Client: One arginine stands out at this site, on a target helix facing the binder's first and fourth helices. The target is an HTH luxR-type domain-containing protein from Bacillota, possibly just one domain of it, and the binder is a 91-residue minibinder.

Target sequence: MSTYRPEKILDRLTPREIELLQKLVQSQSMKELAKELYISERTLYNHLTNIYSKLDASNLIEAYNKAMELGYINPVM

Starting binder: SRIEAEIAALKAIGKDLNNQGDALMAKLEKVLKDKGLEEYIKAAKKGGDYNLADKLQKLSPEAAALLKAIRAINNAEYATGEEIYEKKAQL

In silico complex, binder last:
């Protein structure tokens, strides 16, 4: 199914959002990542929720898989 | 230095935003408990359900408004963290 969407609004992950997904899948804890970003864990969870919205995903693994399907992330072999 | 002073000011802003977010979250938890909607507390705290505000709007407009306010605070805190990150790169 193909539905037109403005790329700027709906479908784009930023390079930083891609980096966040990769770090979390590679076992970096939410607590440590939040400290690295100078924000609270609550705020990091909120940002991940925004990423999930962009990918129509319900959890980290689904979001990561969808990011790979869309070409944002190369599969790890 | 001036950059270090700016970082300190941004950290103070971020801490205040975080305190505001925590206070609103405590209020949201109480509203959800009082309404018998405890099953939504985990999702509100951990995120991941980007439709949660819409779901809550039908059940408790007060809870939905609190969640939206928390999300606005979190967005502001995230922006502050990005500014700190960028300024530390100038050191």

Consultant: That is the target's Arg42. All structures and binding changes here are computed by a structure prediction model, not measured. Each design makes one substitution in the baseline, the best binder so far.

Client: What does binder Ile70 to Trp do, in helix 4?

Consultant: The modelled interaction gets much weaker. Ile70 only grazes the target's Arg42, yet with Trp the model cannot place the binder reliably. The large ring may not fit, though there are no dependable contacts to confirm that.

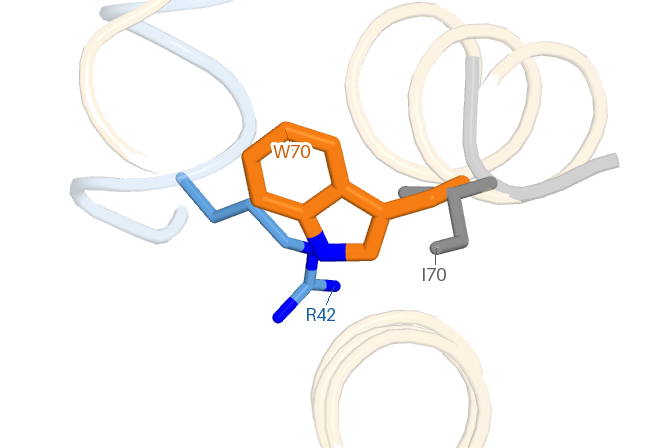
Ile70 to Trp near target Arg42, overlaid on the earlier pose, with the old side chain gray, the new one orange and target residues blue. Dashes in these pictures mark polar contacts in a single prediction; the text goes by what most predictions agree on, which may be fewer bonds.

Client: And Asn74 to Pro, in the same helix?

Consultant: Predicted binding falls sharply. Asn74 hydrogen-bonds to the target's Arg42 and rests against Thr43 and Asn46, while the Pro design has no trustworthy docking. Proline lacks that polar side chain and probably distorts the helix too.

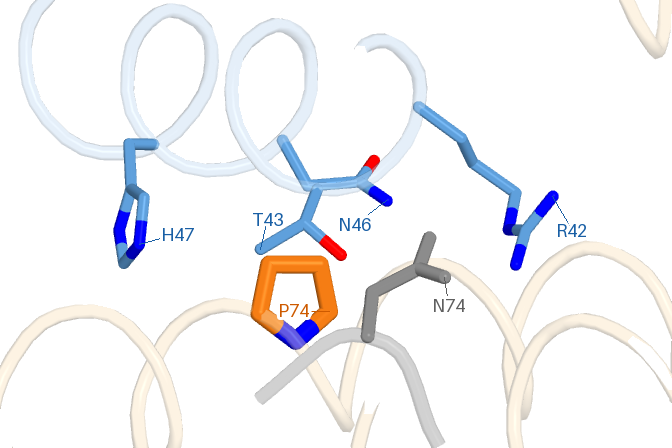
Asn74 to Pro, with target Arg42, Thr43, Asn46 and His47.

Client: What about Glu77 to Arg, further along helix 4?

Consultant: A far weaker modelled interaction results. Glu77 lies against the target's Ile39 and Thr43, hydrogen-bonding to Thr43 and to Ser40's side chain and backbone. With Arg, the binder's placement becomes uncertain. Hydroxyls and a backbone amide suit a carboxylate, and a long, positive donor presumably cannot replace it.

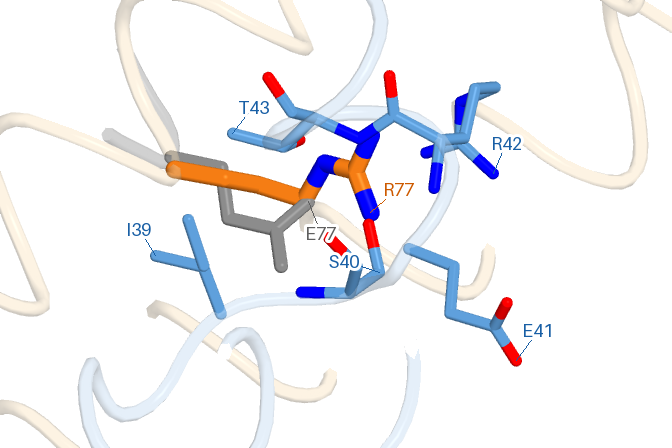
Glu77 to Arg, overlaid on the earlier pose, with target Ile39 through Thr43.

Client: How does Arg71 to His fare, also in helix 4?

Consultant: The modelled interaction weakens. Arg71 leans on the target's Asn46, which His scarcely reaches. In a binder loop, Gly48 also loses its backbone hydrogen bond to target Thr49, and Tyr50 loses its contact with Tyr52 and its hydrogen bond to Asp56. Those indirect losses may account for the drop.

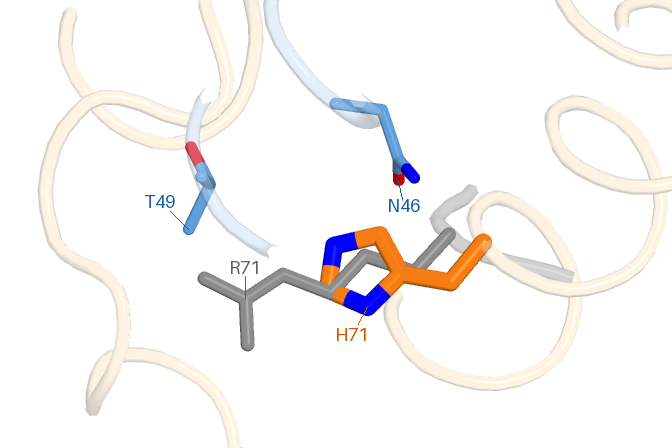
Arg71 to His, with target Asn46 and Thr49.

Client: Over in helix 2, what comes of Lys46 to Phe?

Consultant: The modelled interaction gets stronger, and this design becomes the baseline. Lys46 both touches and hydrogen-bonds to the target's Tyr45. Phe gives up the bond but keeps the contact, so an aromatic ring seems a better partner for that tyrosine than a flexible, charged chain.

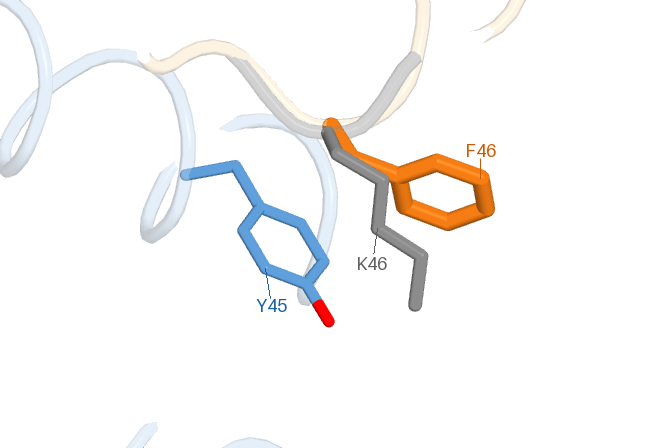
Lys46 to Phe, with target Tyr45.

Client: With Phe46 in place, what about Tyr78 to Phe in helix 4?

Consultant: Predicted binding is essentially unchanged, so Tyr stays. Both rings sit against the target's Ile39, Thr43 and His47, but only Tyr hydrogen-bonds to His47. Its hydroxyl appears dispensable.

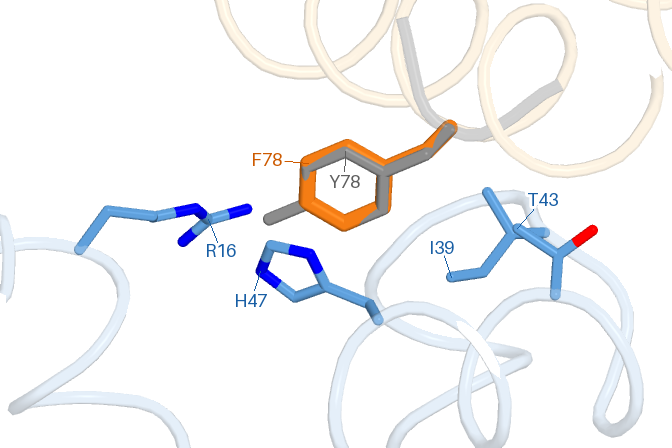
Tyr78 to Phe, with target Arg16, Ile39, Thr43 and His47.

Client: And Leu17 to Tyr, in helix 1?

Consultant: The modelled interaction holds about level, and the baseline keeps Leu. Leu17 just brushes the target's Arg42, and Tyr makes no consistent target contact, so there seems little to lose or gain.

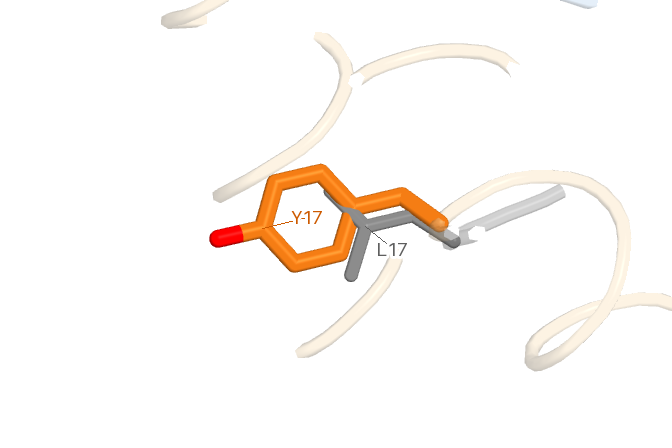
Leu17 to Tyr, with no target residue near enough to draw.

Client: Back at position 71, what does Arg71 to Trp give?

Consultant: No appreciable change in the modelled interaction, so Arg remains. In this baseline Arg71 only skims the target's Asn46 and Thr49, and Trp skims Asn46. Binder Asn18 loses its backbone hydrogen bond to Arg42, and Tyr50 stops resting on Asp56. Tyr50's hydrogen bond to Asp56 survives, which might explain why Trp is tolerated where His is not, though the baselines differ.

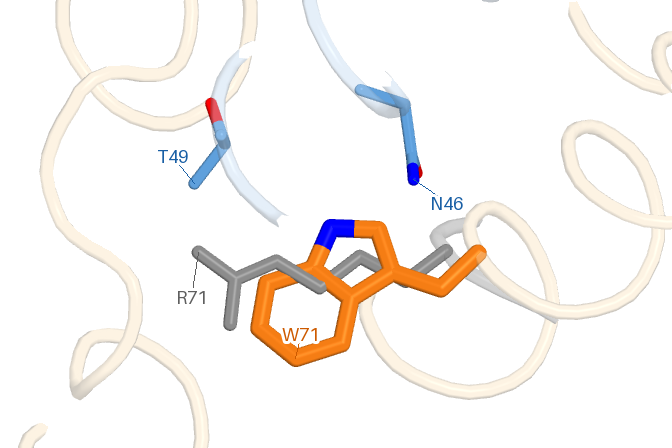
Arg71 to Trp, with target Asn46 and Thr49.

Client: What happens with Asn74 to Gln?

Consultant: The modelled interaction becomes much weaker. Here Asn74 hydrogen-bonds to the target's Arg42 and Thr43, whereas Gln touches and bonds only to Asn46. Binder Arg71 gains a hold on Asn46 and Tyr78 reaches Arg16, but Tyr50 parts from Tyr52 and Asp56. Position 74 probably needs to stay engaged with Arg42 and Thr43.

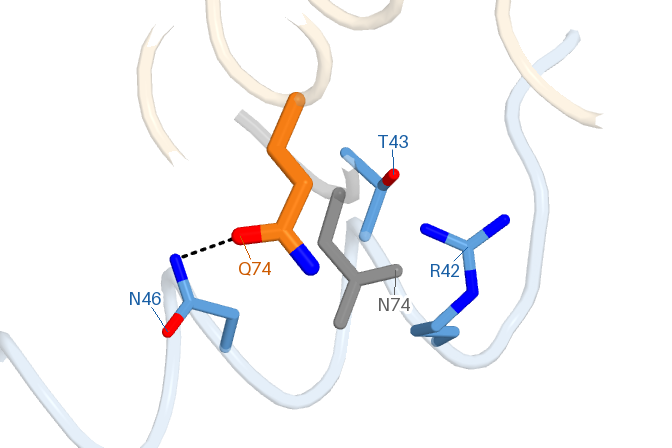
Asn74 to Gln, with target Arg42, Thr43 and Asn46.

Client: And Glu77 to Ile?

Consultant: Predicted binding is far weaker. The binder docks differently, with Ile77 against the target's Pro15 and Ile18, and Glu77's hydrogen bonds to Ser40 and Thr43 are gone. Neither Ile nor Arg offers a side-chain acceptor, which suggests that the carboxylate anchors the original arrangement.

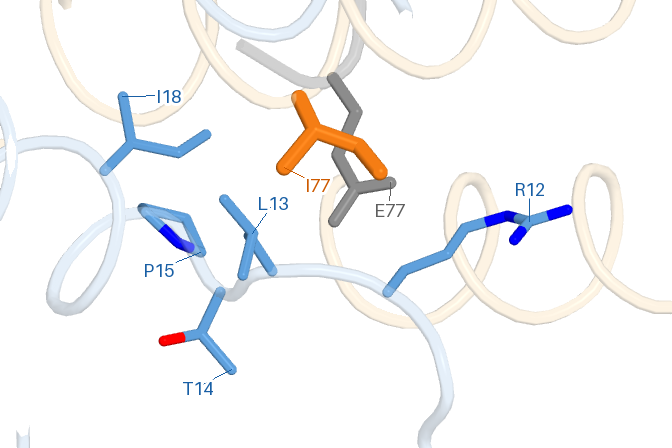
Glu77 to Ile, with the old binder overlaid on the new pose and target Arg12, Leu13, Thr14, Pro15 and Ile18 drawn.

Client: In the binder's loop, how does Tyr50 to Leu do?

Consultant: It weakens the modelled interaction. Tyr50 spans the target's Tyr52, Ser53 and Asp56 and hydrogen-bonds to Asp56, while Leu touches only Thr49 and Ser53. Binder Asn18 gains contact with Ser40, but Asn75 loses a hydrogen bond to target Asn50. Leu likely lacks the reach and the hydroxyl this patch favors.

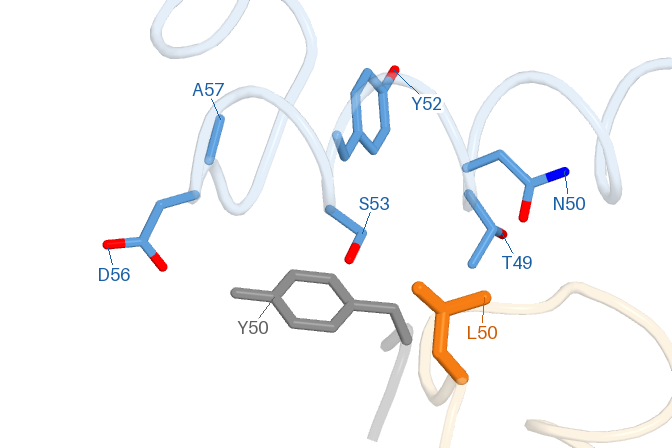
Tyr50 to Leu, with target Thr49, Asn50, Tyr52, Ser53, Asp56 and Ala57.

Client: What about Tyr78 to His?

Consultant: The modelled interaction weakens greatly. His keeps the hydrogen bond and contact with the target's His47 but leaves Ile39 and Thr43. Phe covers those residues without the bond and loses little or nothing, so the larger, more hydrophobic ring is probably what counts.

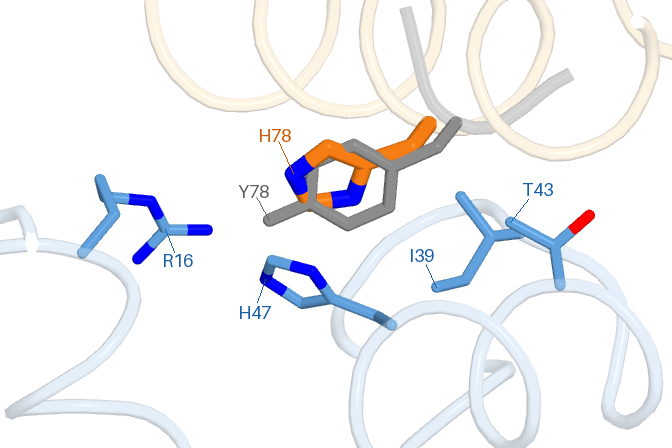
Tyr78 to His, with target Arg16, Ile39, Thr43 and His47.

Client: A turn further along helix 4, what does Gly81 to Tyr do?

Consultant: Predicted binding drops steeply. Gly81 lightly touches the target's Leu37, Tyr38 and Ile39. Tyr presses against Leu37 and Arg16 and hydrogen-bonds to Arg16, but binder Ile84 and Lys88 no longer lie against Tyr38, although Lys88 gains a hydrogen bond to it. The added bulk may wedge the helix away from that loop.

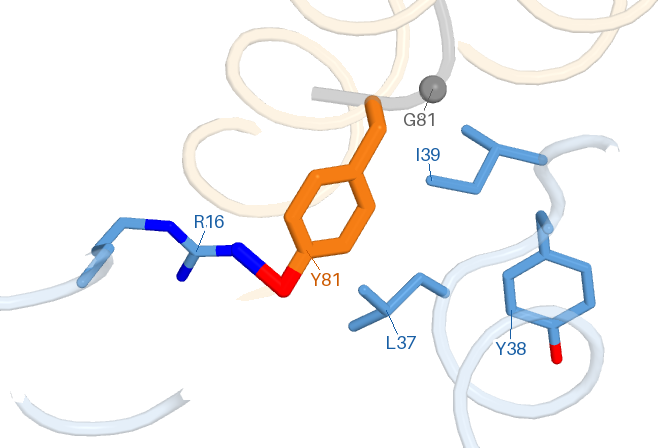
Gly81 to Tyr, with target Arg16, Leu37, Tyr38 and Ile39.

Client: And Asn18 to Phe, in helix 1?

Consultant: That leaves the modelled interaction much weaker. Asn18 hydrogen-bonds to the target's Arg42 through its side chain and backbone, whereas Phe merely rests on Ser40. Binder Tyr50 also loses its close fit against Asp56. Arg42 apparently needs a polar partner here.

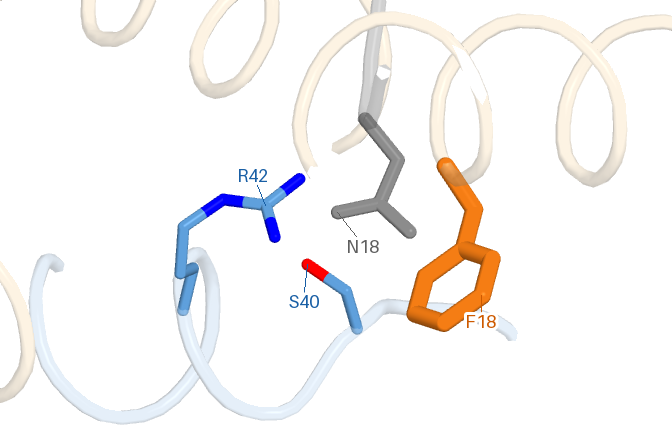
Asn18 to Phe, with target Ser40 and Arg42.

Client: What comes of Asn74 to Glu?

Consultant: The modelled interaction strengthens, so Glu74 joins Phe46 in the baseline. Asn's hydrogen bonds to the target's Arg42 and Thr43 give way to a salt bridge with Arg42, and Glu nestles against Arg42, Thr43 and Asn46. Binder Arg71 settles onto Asn46, while Tyr50 eases off Asp56. Gln is nearly the same shape yet loses Arg42, so the negative charge is the likely advantage.

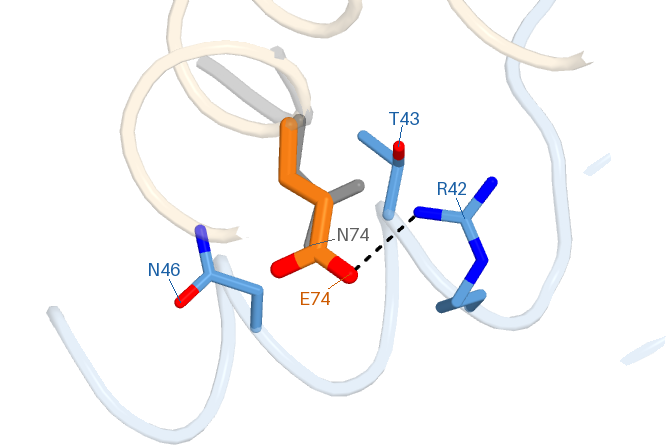
Asn74 to Glu, with target Arg42, Thr43 and Asn46.

Client: How does Asp49 to Arg fare, in the binder's loop?

Consultant: The modelled interaction gets weaker. Either side chain only grazes the target's Thr49, so direct contact does not explain it. However, binder Tyr50 loses its contact with Tyr52 and its hydrogen bond to Asp56, and Asn75 loses its bond to Asn50. Asp49 may help shape the loop.

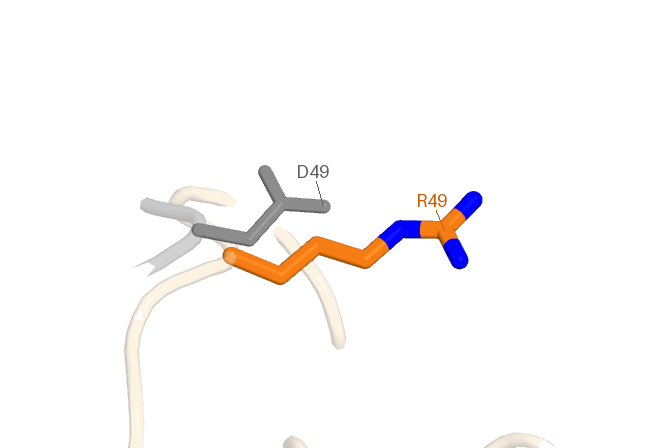
Asp49 to Arg, with no target residue near enough to draw.

Client: And Tyr78 to Phe, now that Glu74 is present?

Consultant: Again the modelled interaction is about the same, and Tyr stays. In this baseline Tyr78 contacts the target's Ile39 and His47 and hydrogen-bonds to His47. Phe drops the bond, keeps the contacts and adds Thr43.

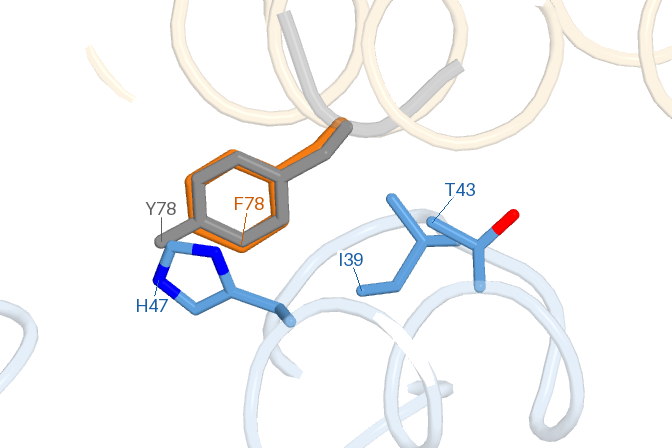
Tyr78 to Phe, with target Ile39, Thr43 and His47.

Client: Which design comes out best overall?

Consultant: The one carrying Lys46 to Phe and Asn74 to Glu. Its modelled interaction is stronger than the starting binder's, and its interface is predicted with confidence.

Final binder: SRIEAEIAALKAIGKDLNNQGDALMAKLEKVLKDKGLEEYIKAAKFGGDYNLADKLQKLSPEAAALLKAIRAIENAEYATGEEIYEKKAQL

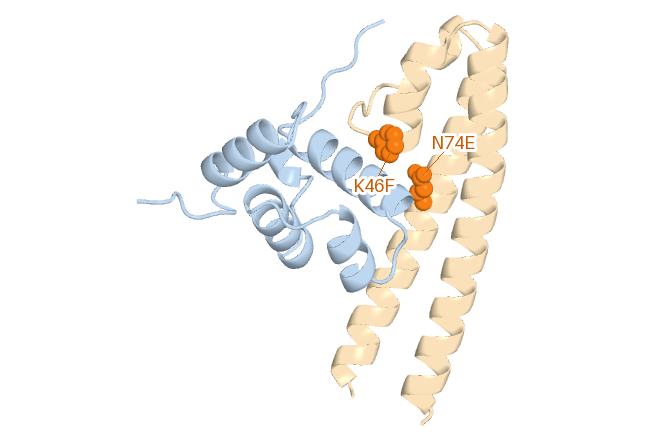
The final complex, with the target pale blue, the binder pale orange and the side chains that differ from the start as orange spheres.

Client: So what does this target want from a binder?

Consultant: The predictions favor acidic and polar partners around the target's Ser40, Arg42 and Thr43. Binder Glu74 forms a salt bridge with Arg42, Asn18 hydrogen-bonds to it, and Glu77 holds Ser40 and Thr43. Asp22 also pairs with Arg42, and Glu82 with Arg16, though neither is varied here.

Around that center they favor aromatic rings: Phe46 against target Tyr45, Tyr or Phe at 78 over Ile39 and His47, and Tyr50 reaching Tyr52 and Asp56. They also favor keeping Gly81, where helix 4 passes close to the target's loop, and Asp49 beside Tyr50.

Position 17 tolerates Tyr, and 71 tolerates Trp but not His. The predictions argue against bulky rings at 18, 70 and 81, Pro or Gln at 74, Arg or Ile at 77, His at 78, Leu at 50 and Arg at 49.